Editing an antibody Fv against an archaeal acylphosphatase

The target is acylphosphatase from Archaea: MIRAHVIFEGKVQGVYFRAFVKKISDEMGINGWVKNLSDGNVEAVFEGEKDIVEKVIERCSTEHPRAIVRNTKISWEEPEHIIGFEIKY

The starting heavy chain (HC) and light chain (LC), each numbered sequentially: VH: QVQLVQSGAEVKKPGASVKVSCKASGYTFNGLVSHWVRQAPGQGLEWMGWISLLIGYANFAQIFQGRVTLTRDTSISTAYMDLNRLKSDDTAVYYCARPRKYKNHIDLGVMSVWGAGTTVTVSS VL: DIQMTQSPSSLSASVGDRVTITCQASQDIDDYLNWYQQQPGKAPKLLIYDASKLQTGVPSRFSGSGSGTDFTFTISSLQPEDIGTYYCQQTDGDLTFGGGTKLEIK

All structures and binding effects here are computed predictions, not measurements.

Is HC Ser52Arg predicted to improve complementarity with the target? No, modelled binding worsens sharply. The serine, in CDR-H2, hydrogen-bonds to Glu58 on a target helix. Arginine reaches instead for the backbone of target His64 and Ala67, the pose shifts, and HC Leu32 and Leu53 also lose Glu58. The long side chain probably cannot fit here.

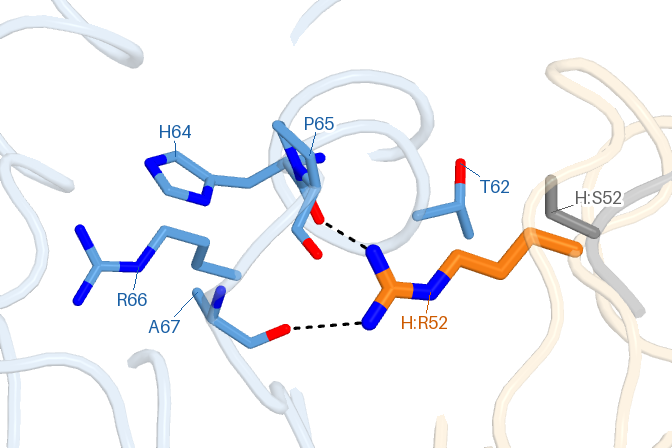
HC Ser52Arg near target Thr62, His64 and Ala67, with the old binder laid onto the new pose, the old side chain gray, the new one orange and the target blue. Only one of the repeated predictions is pictured each time, with dashes for its possible hydrogen bonds; the discussion ignores those that don't recur across predictions.

Would HC Leu54Tyr be expected to bind better or worse than the parent sequence, the best design so far? Far worse. Leucine lies against target Glu54, Lys55 and Glu58. Tyrosine trades the packing against Glu54 for a hydrogen bond and keeps the rest. The contacts show little damage, but a rigid ring may suit this helix surface poorly.

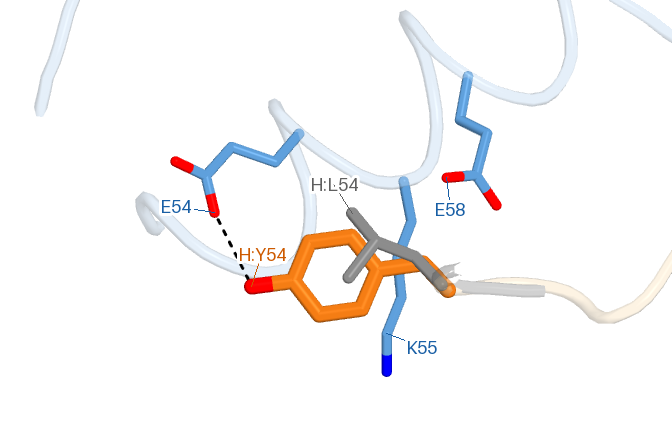
HC Leu54Tyr with target Glu54, Lys55 and Glu58.

Is HC Gly56Gln likely to make the binder stickier? No, likely much less sticky. Glycine only grazes target Glu58, and glutamine finds no lasting partner, so contacts do not explain the loss. Glycine allows backbone angles that other residues resist, which this CDR-H2 turn may need.

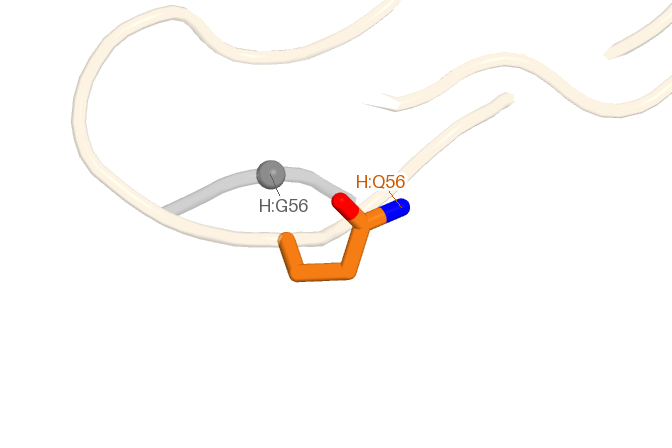
HC Gly56Gln, with no target residue near enough to draw.

Does HC Asp107His/LC Asp92Tyr make this a weaker binder in the model? No, a stronger one, and it becomes the parent sequence. In CDR-H3, histidine rests against target Asn71, where aspartate made a hydrogen bond. In CDR-L3, tyrosine gives up salt bridges to target Lys11 and Arg70 to lie against Lys11 and Ile68. Meanwhile LC Asp30 pairs with Lys11, LC Asp31 gains a backbone hydrogen bond with Arg70, and HC His105 bonds to Asn71. Neighbours seem to take over the polar work, though neither edit can be credited alone.

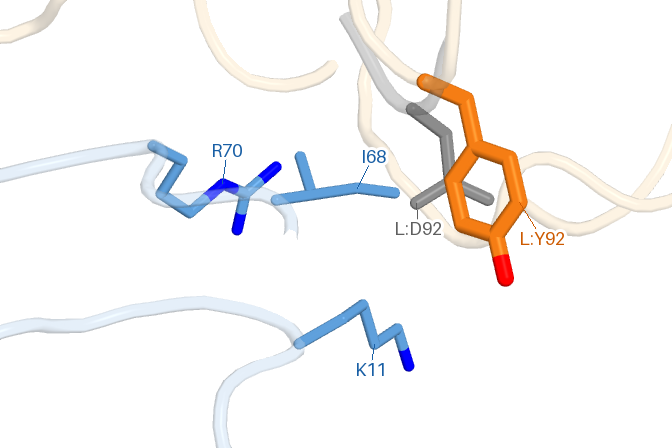
LC Asp92Tyr with target Lys11, Ile68 and Arg70.

Does HC Leu54Phe/LC Tyr92Gly represent an improvement in predicted binding? No, a large regression. Phenylalanine keeps leucine's contacts, but glycine leaves target Lys11 and only brushes Ile68. The new links from LC Asp30 and Asp31 vanish too. Removing the tyrosine ring may loosen this whole corner, although both edits could contribute.

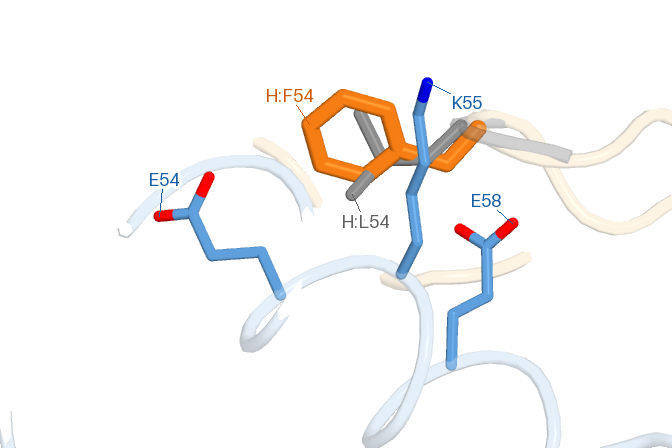
HC Leu54Phe with target Glu54, Lys55 and Glu58.

Is HC Leu54Val/Tyr57Asn likely to hurt the interaction? Yes, it likely hurts it badly. Leucine lay along the target helix and tyrosine against target Glu63, in the loop beyond. The mutant cannot be placed reliably, so there are no new contacts to read. Shrinking both side chains may leave CDR-H2 too little surface to rest on.

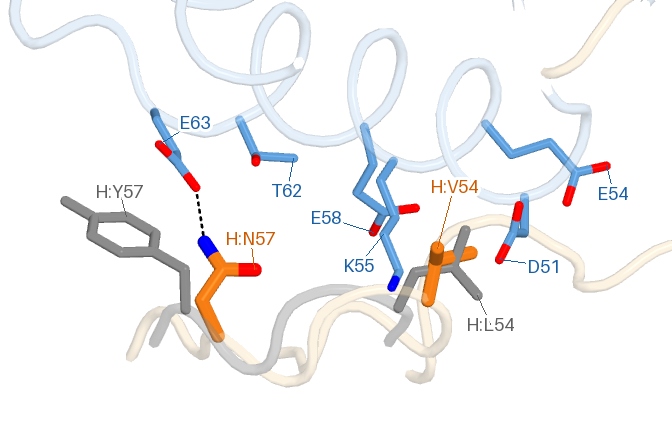
HC Leu54Val/Tyr57Asn near target Glu54, Lys55, Glu58, Thr62 and Glu63.

Does HC Leu54Phe alone improve the modelled fit? No, predicted binding worsens. The ring keeps target Glu54 and Glu58 but loses Lys55, and the hydrogen bonds from HC Asn104 to target Ser75 and HC His105 to target Asn71 disappear. Both aromatics have now fared worse than leucine, suggesting a preference for its shape. The loss is milder than with LC Tyr92Gly included, so that glycine probably carried its own cost.

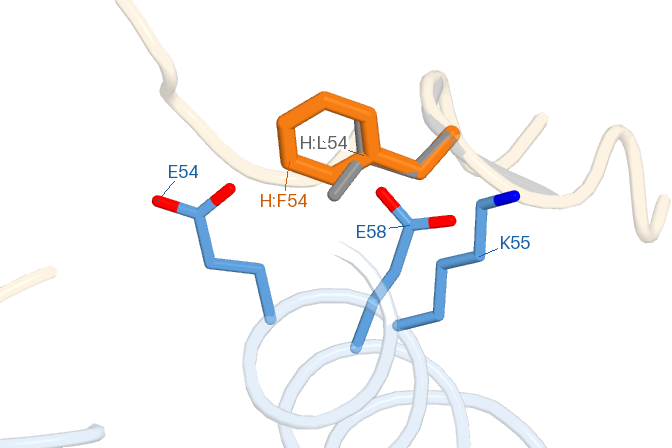
HC Leu54Phe with target Glu54, Lys55 and Glu58.

Would the HC Ile55Tyr mutant be expected to bind better or worse than the parent sequence? Much worse. Isoleucine sits against target Lys55 and Arg59 while its backbone hydrogen-bonds to Glu58. Tyrosine lies against Arg59 and Glu63 instead, and the backbone bonds to Glu58 from both HC positions 54 and 55 are lost. Its bulk seems to pry the loop from that glutamate.

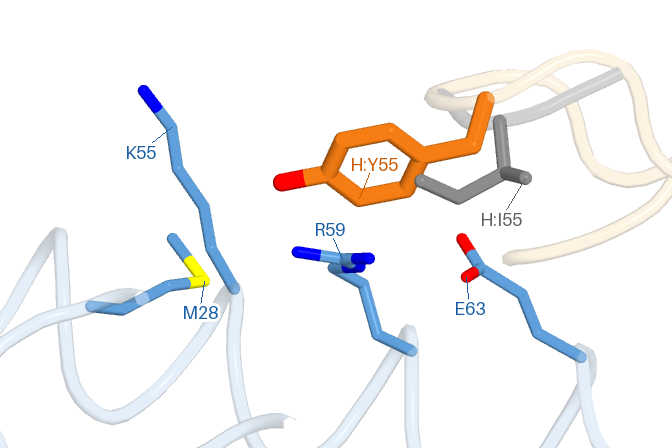
HC Ile55Tyr near target Lys55, Arg59 and Glu63, with the old binder laid onto the new pose.

Is HC Ile55Val likely to make the binder stickier? Yes, likely stickier, and this edit joins the parent sequence. Valine, one carbon smaller, keeps the contacts with target Lys55 and Arg59 and the backbone bond to Glu58. HC Leu32, in CDR-H1, now also touches target Ser61. A compact branched side chain may let the heavy chain settle closer to the helix.

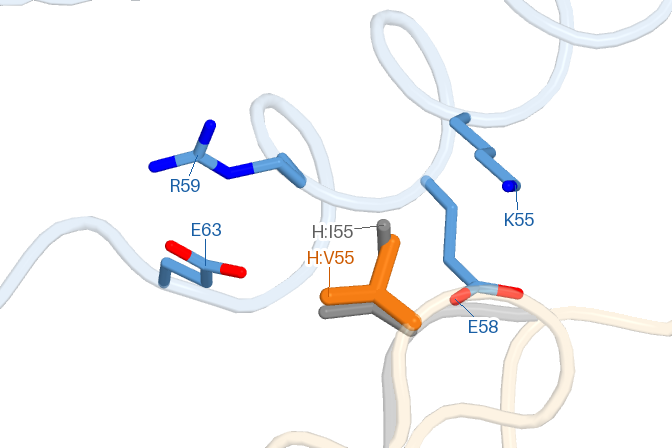
HC Ile55Val with target Lys55, Glu58, Arg59 and Glu63.

Does HC Tyr57Phe/LC Tyr92Asp weaken predicted binding? No, it is about unchanged, and the parent sequence stays. Phenylalanine meets target Glu63 as tyrosine did, hinting that the hydroxyl is dispensable. Aspartate exchanges packing against target Lys11 and Ile68 for a salt bridge to Lys11. Either seems a workable way to hold that lysine, unless the two edits offset each other.

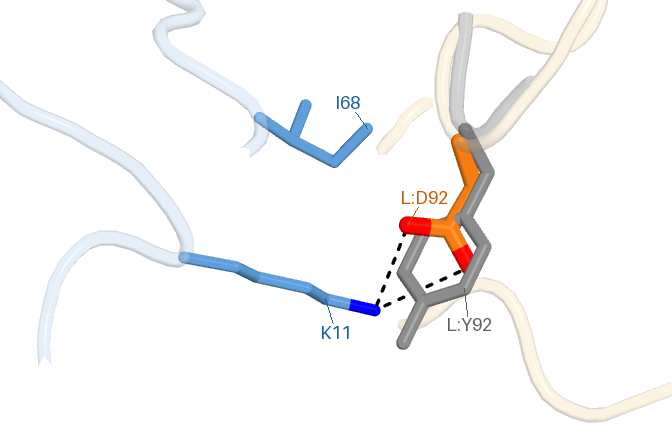
LC Tyr92Asp with target Lys11 and Ile68.

Is HC Ser52Asp/LC Tyr32Thr an improvement in computed binding? No, a severe regression, with no dependable binding position. Aspartate would put a negative charge beside target Glu58, serine's hydrogen-bond partner. Threonine removes a CDR-L1 tyrosine that lay against target Lys11, Ile68 and Arg70 and bonded to the Lys11 backbone. Either change could account for the result.

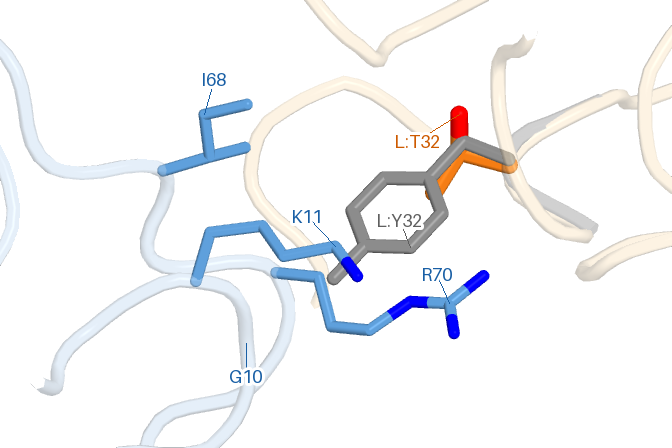
LC Tyr32Thr near target Lys11, Ile68 and Arg70, with the mutant laid onto the earlier design's pose.

Is HC Val55Pro/LC Tyr32Lys likely to harm the interaction? Yes, the predicted harm is large, and again the placement is uncertain. Proline has no backbone NH to offer target Glu58 as valine does. Lysine would bring positive charge between target Lys11 and Arg70, where the ring used to sit. Both are plausible causes, and this mutant cannot separate them.

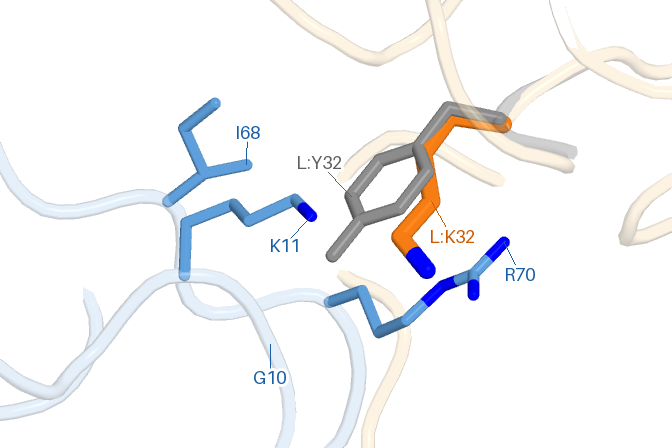
LC Tyr32Lys near target Lys11, Ile68 and Arg70, with the mutant laid onto the earlier design's pose.

Does HC Gly56Ala/Tyr57Leu improve complementarity in the model? No, predicted binding falls steeply. Leucine still touches target Glu63, while alanine loses glycine's faint contact with Glu58. HC Ser52 also loses its hydrogen bond to Glu58. As with glutamine, a side chain at position 56 may distort the turn, though the missing ring at 57 could share the blame.

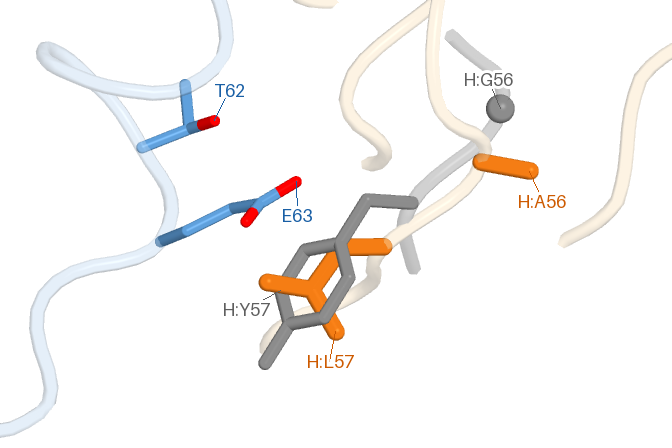
HC Gly56Ala/Tyr57Leu with target Thr62 and Glu63.

Would HC Ile106Phe be expected to bind better or worse than the parent sequence? Neither; about the same, so it is not kept. This CDR-H3 residue holds Asn71 and Thr72 of a target strand through its backbone, and phenylalanine preserves both bonds. The ring adds contact with target Ile74, while HC Asn104 loses some of its hold on Lys73, Ile74 and Ser75. Side-chain identity may matter less where the backbone does the work.

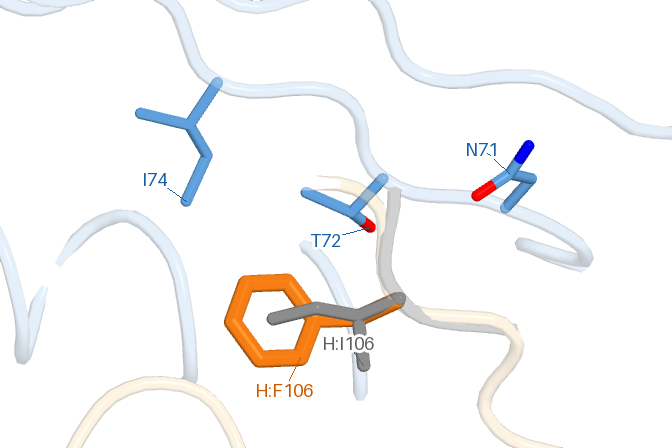
HC Ile106Phe with target Asn71, Thr72 and Ile74.

Is LC Tyr32Glu likely to make the binder stickier? No, likely far less sticky. Glutamate forms a salt bridge with target Arg70 but gives up tyrosine's packing against Lys11 and Ile68 and its bond to the Lys11 backbone. One charge pair apparently cannot replace a ring that spans the patch, which also fits the earlier mutants carrying threonine or lysine here.

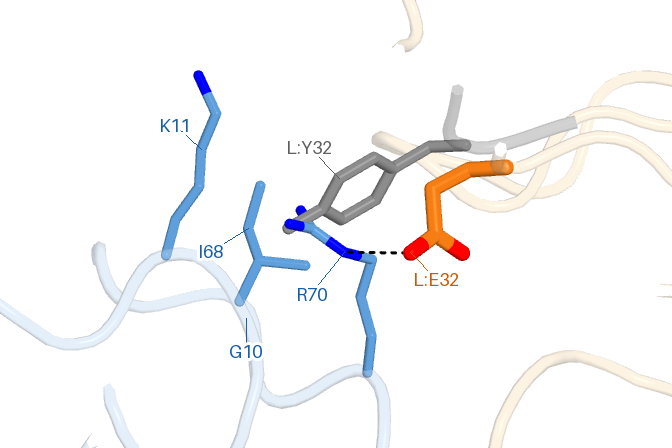
LC Tyr32Glu with target Lys11, Ile68 and Arg70.

Does HC Tyr57Arg/LC Thr91Val make this a weaker binder in the model? Yes, weaker. Arginine keeps the contact with target Glu63 and adds a salt bridge, while valine, like threonine, only skims target Ile68. HC Asn104 loses contacts, but it lost the same ones with HC Ile106Phe at no clear cost, so the contacts leave this result unexplained.

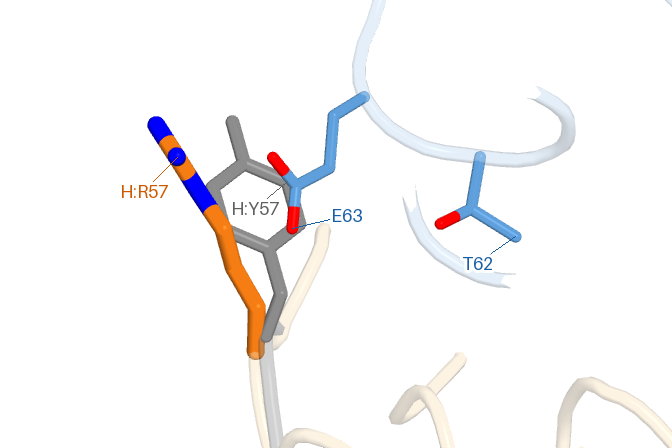
HC Tyr57Arg with target Thr62 and Glu63.

The best design carries HC Ile55Val/Asp107His and LC Asp92Tyr, and is predicted to bind far better than the start, with a confidently modelled interface: VH: QVQLVQSGAEVKKPGASVKVSCKASGYTFNGLVSHWVRQAPGQGLEWMGWISLLVGYANFAQIFQGRVTLTRDTSISTAYMDLNRLKSDDTAVYYCARPRKYKNHIHLGVMSVWGAGTTVTVSS VL: DIQMTQSPSSLSASVGDRVTITCQASQDIDDYLNWYQQQPGKAPKLLIYDASKLQTGVPSRFSGSGSGTDFTFTISSLQPEDIGTYYCQQTYGDLTFGGGTKLEIK

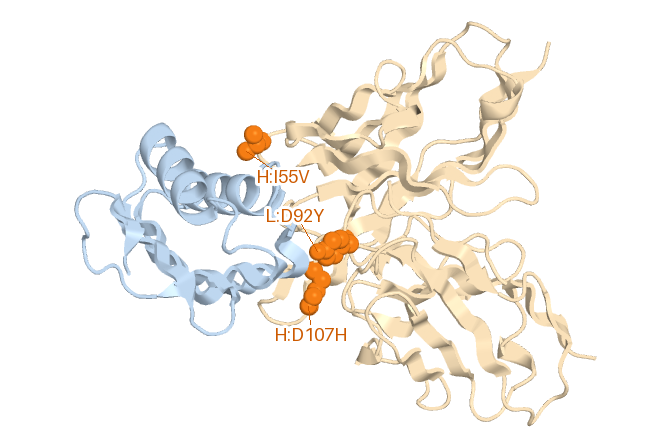
The final complex, with the target pale blue, the binder pale orange and the side chains that differ from the start as orange spheres.

What, then, does this target want? At its helix, the predictions favor a compact CDR-H2 wrapped around target Glu58, bonding to it through HC Ser52 and the backbone of HC residues 53 to 55. They favor a small polar residue at HC 52, leucine at 54, valine at 55, glycine at 56 and probably an aromatic ring at 57, against target Glu63.

Along the target strand from Arg70 to Ser75, they favor CDR-H3 backbone pairing through HC Asn104, Ile106 and Leu108, with HC His105 and His107 against Asn71. Position 106 accepts isoleucine or phenylalanine. At target Lys11, Ile68 and Arg70, they favor LC Tyr32 surrounded by the negative charges of LC Asp30, Asp31 and Asp50, with tyrosine, or perhaps aspartate, at LC 92.

The predictions argue against bulky replacements at HC 52, 54 and 55, a side chain at HC 56, and removal of the LC Tyr32 ring, even when the change brings a new hydrogen bond or salt bridge.